The binder covered a mostly helical patch of an HTH dtxR-type domain-containing protein from Eubacteriales. This surface joins the beginning of a helix near the N-terminus with a short loop and the face of another helix, where serines and small hydrophobic residues give way to lysines and amides.

The target sequence was: MELGKSKEDYLKAILILQKKIGNVHSVNVAEYMSVSKASVSVAVKQLRNKGYLVVDESGNLCFSQKGQKLASQVYERYDFLTKLFCQFGVPVEIARKDACLLEHDISNESFERLKCVFA

The starting binder was a nanobody, numbered here sequentially along its chain: EVQLVESGGGLVQPGGSLRLSCAASGRTDIVDEMGWFRQAPGKGRELVASISLGGGSTYYPDSVEGRFTISRDNAKRMVYLQMNSLRAEDTAVYYCAAWDDDIDNIEDGYWGQGTQVTVSS

All the structures and outcomes described here were computed, and none was measured at the bench.

The first step changed Asp104 to Glu in the binder's CDR3 loop, and the modelled interface improved greatly. The longer side chain gave up a hydrogen bond with target Ser6 and reached target Met33, while the backbone stayed bonded to target Tyr10. Its negative charge still lay near target Asp9, so the new packing is a likelier explanation than relief from repulsion. This became the running best.

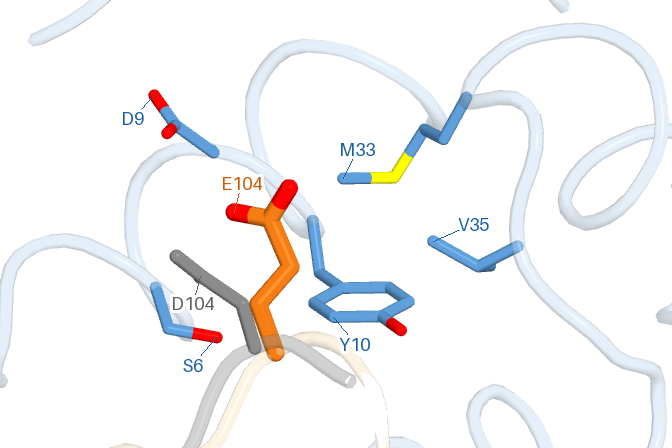
Asp104 to Glu near target Ser6, Asp9, Tyr10 and Met33, with the old side chain in gray, the new one in orange and the target's residues in blue. Only one of the repeated predictions is pictured each time, with dashes for its possible hydrogen bonds; the discussion ignores those that don't recur across predictions.

Next came Ser50 to Pro in CDR2, with Asp100 to Ile and Glu104 to Ser in CDR3, giving a far poorer predicted binder. Ser50 and Asp100 had only grazed target Lys45 and Gln46. The variant could not be placed reliably and was dropped. Proline may have strained the backbone, or serine may have fallen short of target Met33.

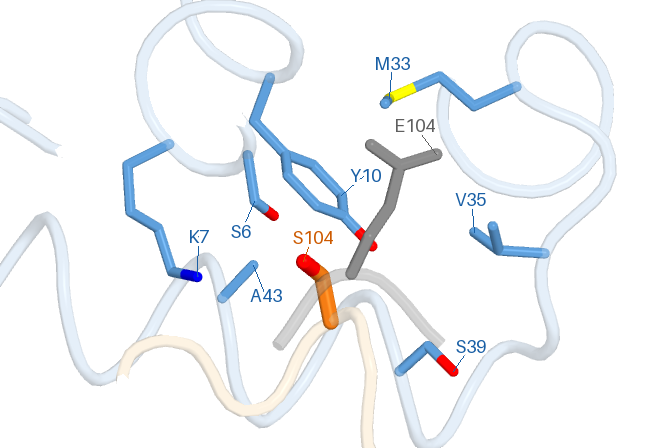
Glu104 to Ser, overlaid on the earlier pose beside target Ser6, Tyr10 and Met33.

Asp102 to Asn and Asn105 to Glu, both in CDR3, were together predicted to be strongly deleterious. Asp102 had hydrogen bonded to the target backbone from Lys5 to Lys7, and Asn105 had brushed target Ser39. Acidic side chains often suit the start of a helix, but with no dependable pose for the variant, neither mutation could be singled out. Both were discarded.

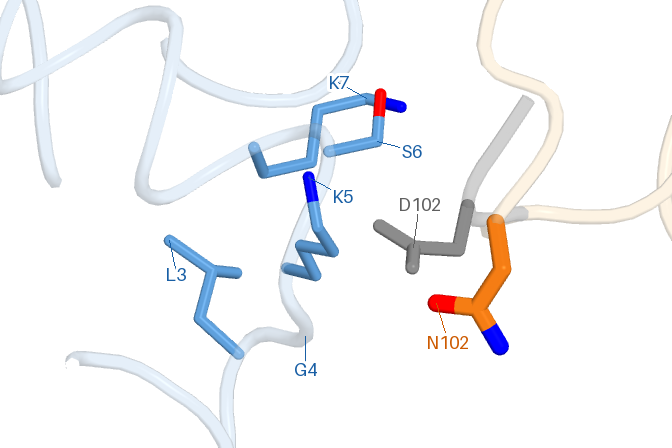
Asp102 to Asn beside the target stretch from Leu3 to Lys7.

With Glu33 to Trp in CDR1, Tyr59 to Leu in CDR2 and Ile103 to Phe in CDR3, the modelled interface deteriorated sharply. Glu33 had formed a salt bridge with target Lys45 and a hydrogen bond with Gln46. Tyr59 had rested against that same lysine, and the backbone of Ile103 had bonded to target Ser6 and Lys7. The new rings may have been hard to accommodate, though no trustworthy pose emerged to show it. The running best stood.

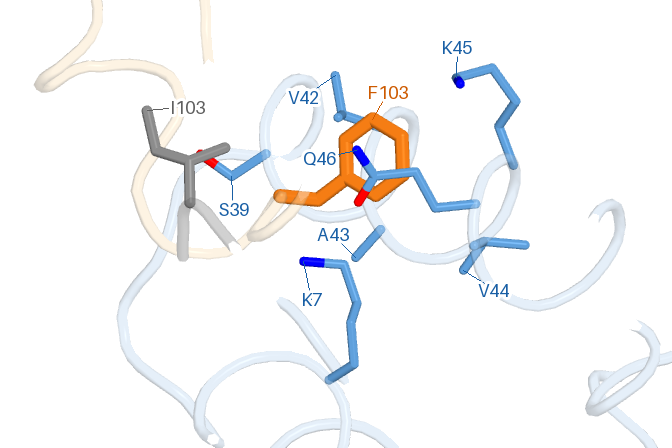
Ile103 to Phe, superimposed on the earlier pose near target Lys7, Val42 and Gln46.

Ser52 to Glu in CDR2, paired with Glu104 to Asn, made a better predicted binder. Ser52 had lacked a steady partner, and Glu52 only skimmed target Asn49. Asn104 hydrogen bonded to target Ser6 and nestled against Ser6 and Tyr10, with no negative charge to oppose Asp9. Elsewhere, binder Asp101 gained a hydrogen bond to target Gln46, while binder Ile103 lost its backbone bond to Lys7. The neutral amide plausibly helped, although its effect was not isolated. Both mutations were carried forward.

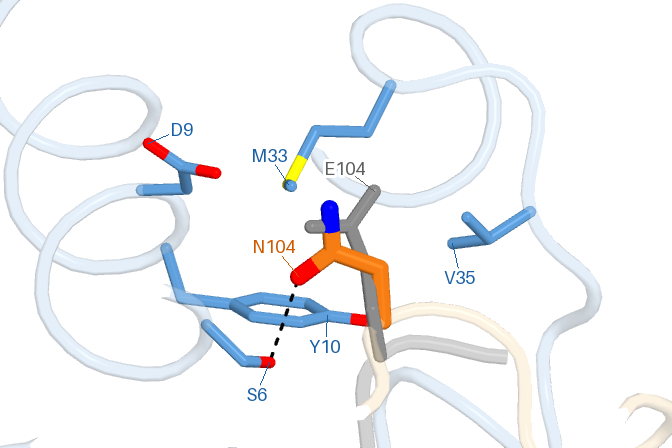
Glu104 to Asn among target Ser6, Asp9, Tyr10 and Met33.

A step combining Ser50 to Ala, Asp102 to Gln and Asn104 to Gly was expected to yield a much weaker binder. Ala50 sat more snugly against target Lys45 than serine had. However, Gln102 lost aspartate's hydrogen bonds to the target backbone at Lys5 and Ser6, and Gly104 kept only a faint touch on Ser6 and Tyr10. A looser CDR3 probably outweighed the added packing, and the variant was set aside.

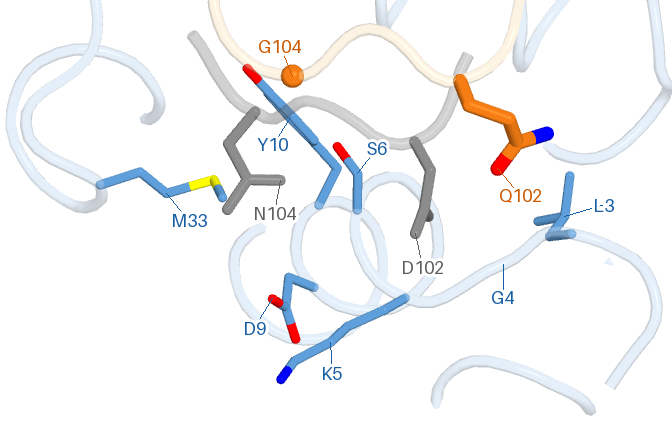
Asn104 to Gly and Asp102 to Gln, with target Lys5, Ser6, Tyr10 and Met33.

Glu33 to Thr, along with Trp99 to Met and Asp102 to Thr in CDR3, was predicted to be beneficial. Thr33 kept the hydrogen bond to target Gln46 but lost the salt bridge to Lys45. Met99 touched target Val42 more lightly than tryptophan had, and Thr102 lay against target Lys5 without aspartate's hydrogen bonds.

Those local losses do not explain a gain, but the binder also shifted. Its Asp32 formed a salt bridge with target Lys7, and its Leu47 and Ser50 took over from its Phe37 in covering target Ala38 and Val42. The benefit may have come from this new seating. All three mutations entered the running best.

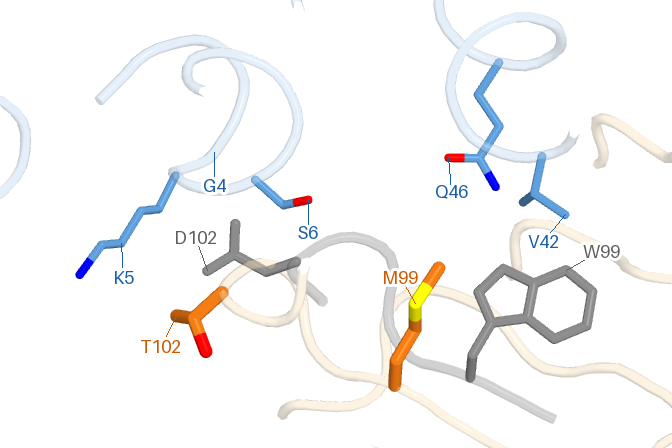
Asp102 to Thr and Trp99 to Met near target Lys5, Ser6 and Val42.

Thr102 to Asp, Asn104 to Leu and Glu107 to Asp, all in CDR3, produced a far poorer predicted binder. In the running best, Thr102 leaned on target Lys5, the Asn104 side chain hydrogen bonded to target Ser6 and Asp9, and Glu107 bonded to target Ser36 and Ser39. Leucine cannot make the amide's bonds, which is one possible cause, but the variant's placement was too uncertain to tell. It was not kept.

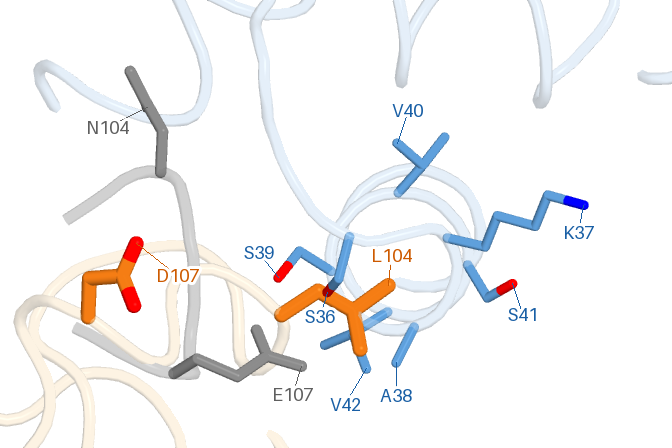
Asn104 to Leu and Glu107 to Asp, laid onto the earlier pose by target Ser36, Ser39 and Val42.

On its own, Glu107 to Asp was predicted to be neutral, leaving the running best in place. The shorter acid lost its hydrogen bonds to target Ser36 and Ser39, while Phe37 in the binder's framework regained contact with target Ala38. Either those bonds mattered little or the packing compensated. This suggests that the previous step's loss involved position 102 or 104.

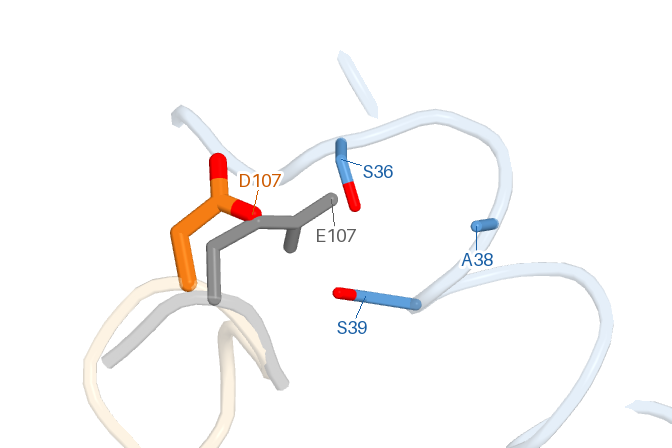
Glu107 to Asp beside target Ser36, Ala38 and Ser39.

After Thr33 to Phe, Thr58 to Ser and Asp101 to Ser, one in each CDR, the modelled interface deteriorated badly. Phe33 traded a hydrogen bond with target Gln46 for packing against Val42. Ser58 lost a backbone bond to target Lys45, and Ser101 kept its backbone pairing with target Ser6 but not Lys5. The salt bridge from binder Asp32 to target Lys7 also disappeared. These scattered polar losses probably added up, and the mutations were dropped.

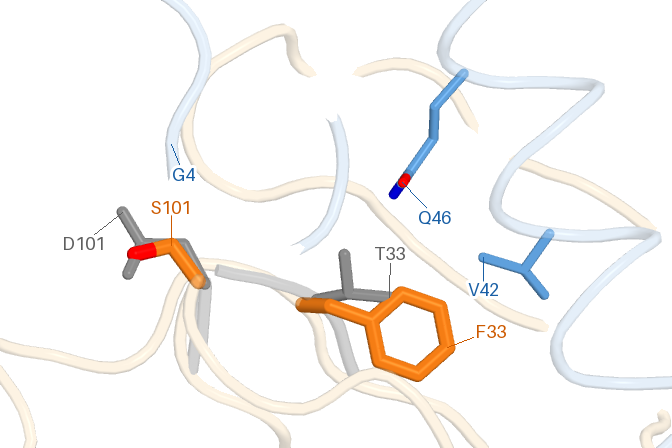
Asp101 to Ser and Thr33 to Phe, with target Gly4, Val42 and Gln46.

Gly54 to Ser in CDR2 left predicted binding about the same. Neither residue made lasting contact with the target, so the added hydroxyl apparently had nothing to engage. Glycine stayed.

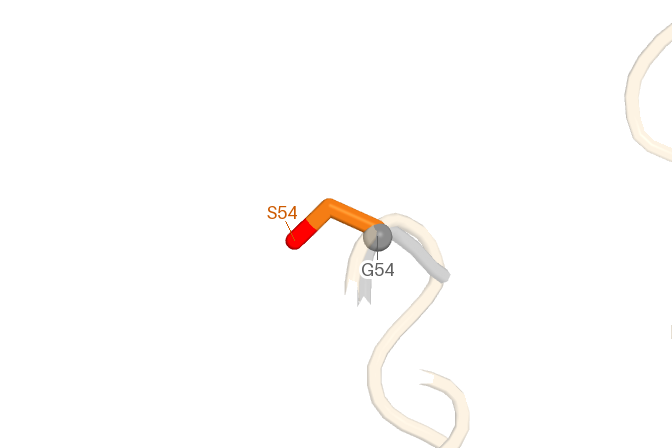
Gly54 to Ser, with no target residue close enough to draw.

Glu52 to Gln was expected to make a far weaker binder. In the shifted pose of the running best, Glu52 lay against target Gln46 and formed a salt bridge with Lys50. Glutamine scarcely met that lysine, and binder Glu107 also lost its bond to target Ser39. Because glutamine is nearly the same size but neutral, the charge was probably what mattered. Glutamate was retained.

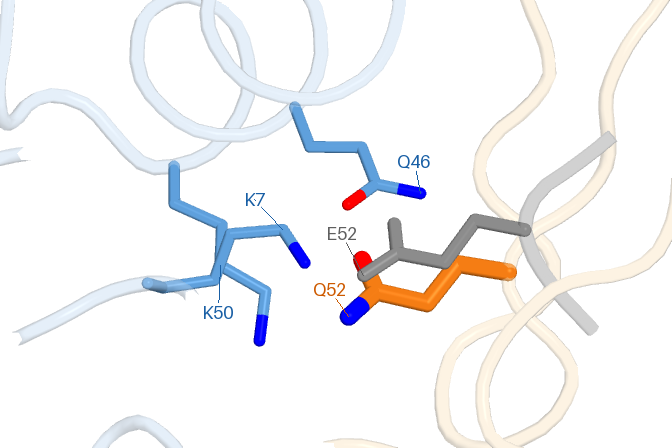
Glu52 to Gln near target Lys7, Gln46 and Lys50.

Trimming Ile103 to Val made no appreciable difference to the modelled interface. Both residues bonded to target Ser6 through their backbone, a contact unlikely to depend on one extra carbon. The running best kept isoleucine.

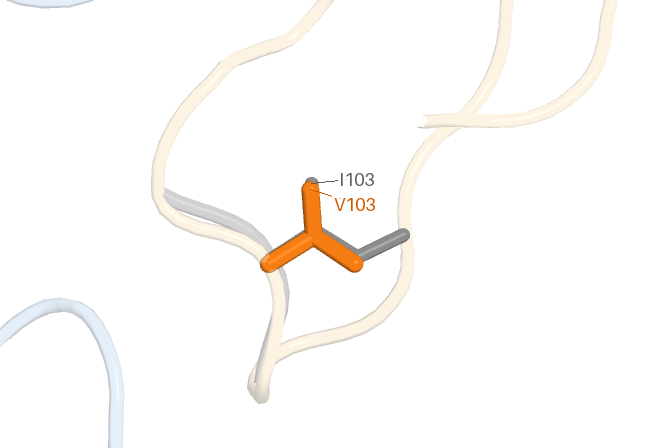
Ile103 to Val, with no target residue within drawing distance.

The CDR2 pair Glu52 to Arg and Ser57 to Tyr was predicted to be highly deleterious. Glu52 had paired with target Lys50, while Ser57 had fitted against target Gln46 and Asn49 and hydrogen bonded to the latter. Repulsion from the lysine and crowding by the ring are both plausible, but the variant had no reliable pose in which to check them. It was rejected.

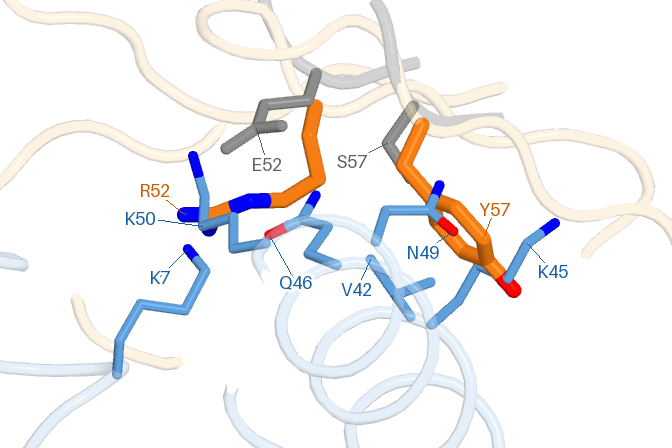
Glu52 to Arg and Ser57 to Tyr, overlaid on the earlier pose near target Gln46, Asn49 and Lys50.

Asn104 to Phe gave a much poorer predicted binder. The ring pressed against target Ser6, Asp9 and Met33, and the backbone bond to Tyr10 survived, but the side-chain hydrogen bonds to Ser6 and Asp9 were gone. Binder Thr102 also came away from target Lys5. Covering polar groups without offering them a partner seems to have been costly, and asparagine remained.

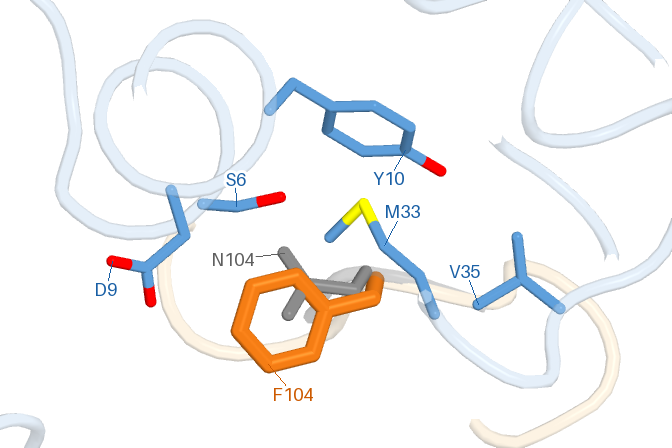
Asn104 to Phe among target Ser6, Asp9, Tyr10 and Met33.

When Met99 to Val was combined with Glu107 to Leu, the modelled interface deteriorated greatly. Met99 had lightly touched target Val42, and Glu107 had bonded to target Ser36 and Ser39. The binder now adopted a different pose, with Val99 against target Lys19 and Leu107 against target Gly22. The pair may have made the previous site less favorable, and neither mutation was adopted.

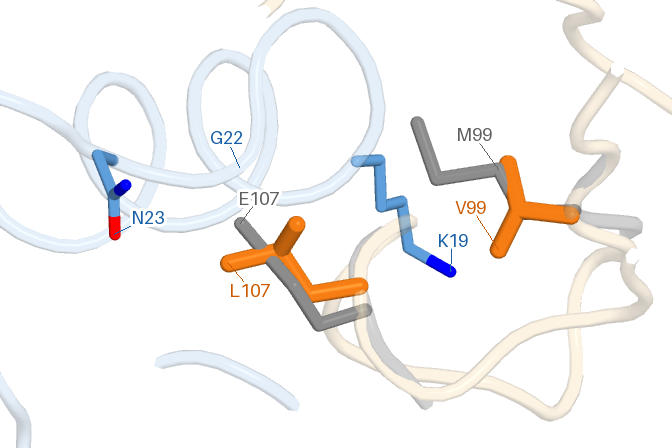
Glu107 to Leu and Met99 to Val, with the old binder laid onto the new pose by target Lys19, Gly22 and Asn23.

The best design overall came from the seventh step and was expected to be a far stronger binder than the starting nanobody, with a confidently modelled interface. It carried Glu33 to Thr, Ser52 to Glu, Trp99 to Met, Asp102 to Thr and Asp104 to Asn.

Its sequence was: EVQLVESGGGLVQPGGSLRLSCAASGRTDIVDTMGWFRQAPGKGRELVASIELGGGSTYYPDSVEGRFTISRDNAKRMVYLQMNSLRAEDTAVYYCAAMDDTINNIEDGYWGQGTQVTVSS

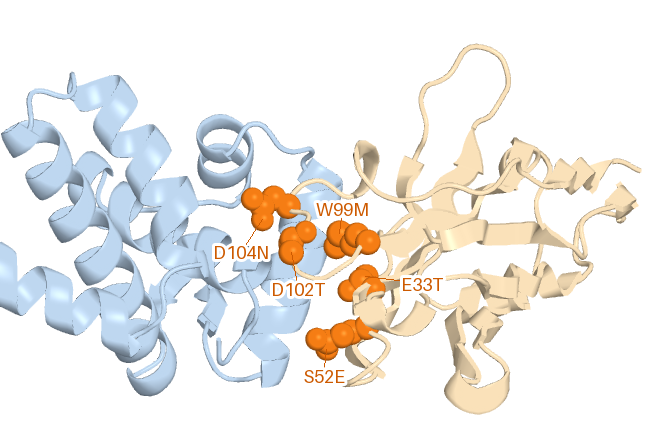
The whole final complex, with the target in pale blue, the binder in pale orange and the side chains that differ from the start as orange spheres.

Against this target, the predictions favor a largely polar interface carried by CDR2 and CDR3. The clearest preferences are an acid at binder position 52, facing target Lys50, and a compact, neutral amide at binder position 104 that can hydrogen bond to target Ser6 and Asp9 while touching Tyr10 and Met33. Glutamate at 104 also outperformed the starting aspartate, so reaching Met33 may be part of the appeal.

Evidence from combined mutations is less direct. It favors keeping the binder backbone at 101 and 103 against target Lys5 and Ser6, binder Asp32 within reach of target Lys7, and small hydroxyl-bearing residues at binder positions 33 and 57, near target Gln46 and Asn49. Conservative swaps at binder positions 54, 103 and 107 were tolerated. The predictions argue against removing the negative charge at 52, placing a hydrophobic or very small residue at 104, and trading hydrogen bonds for aromatic bulk.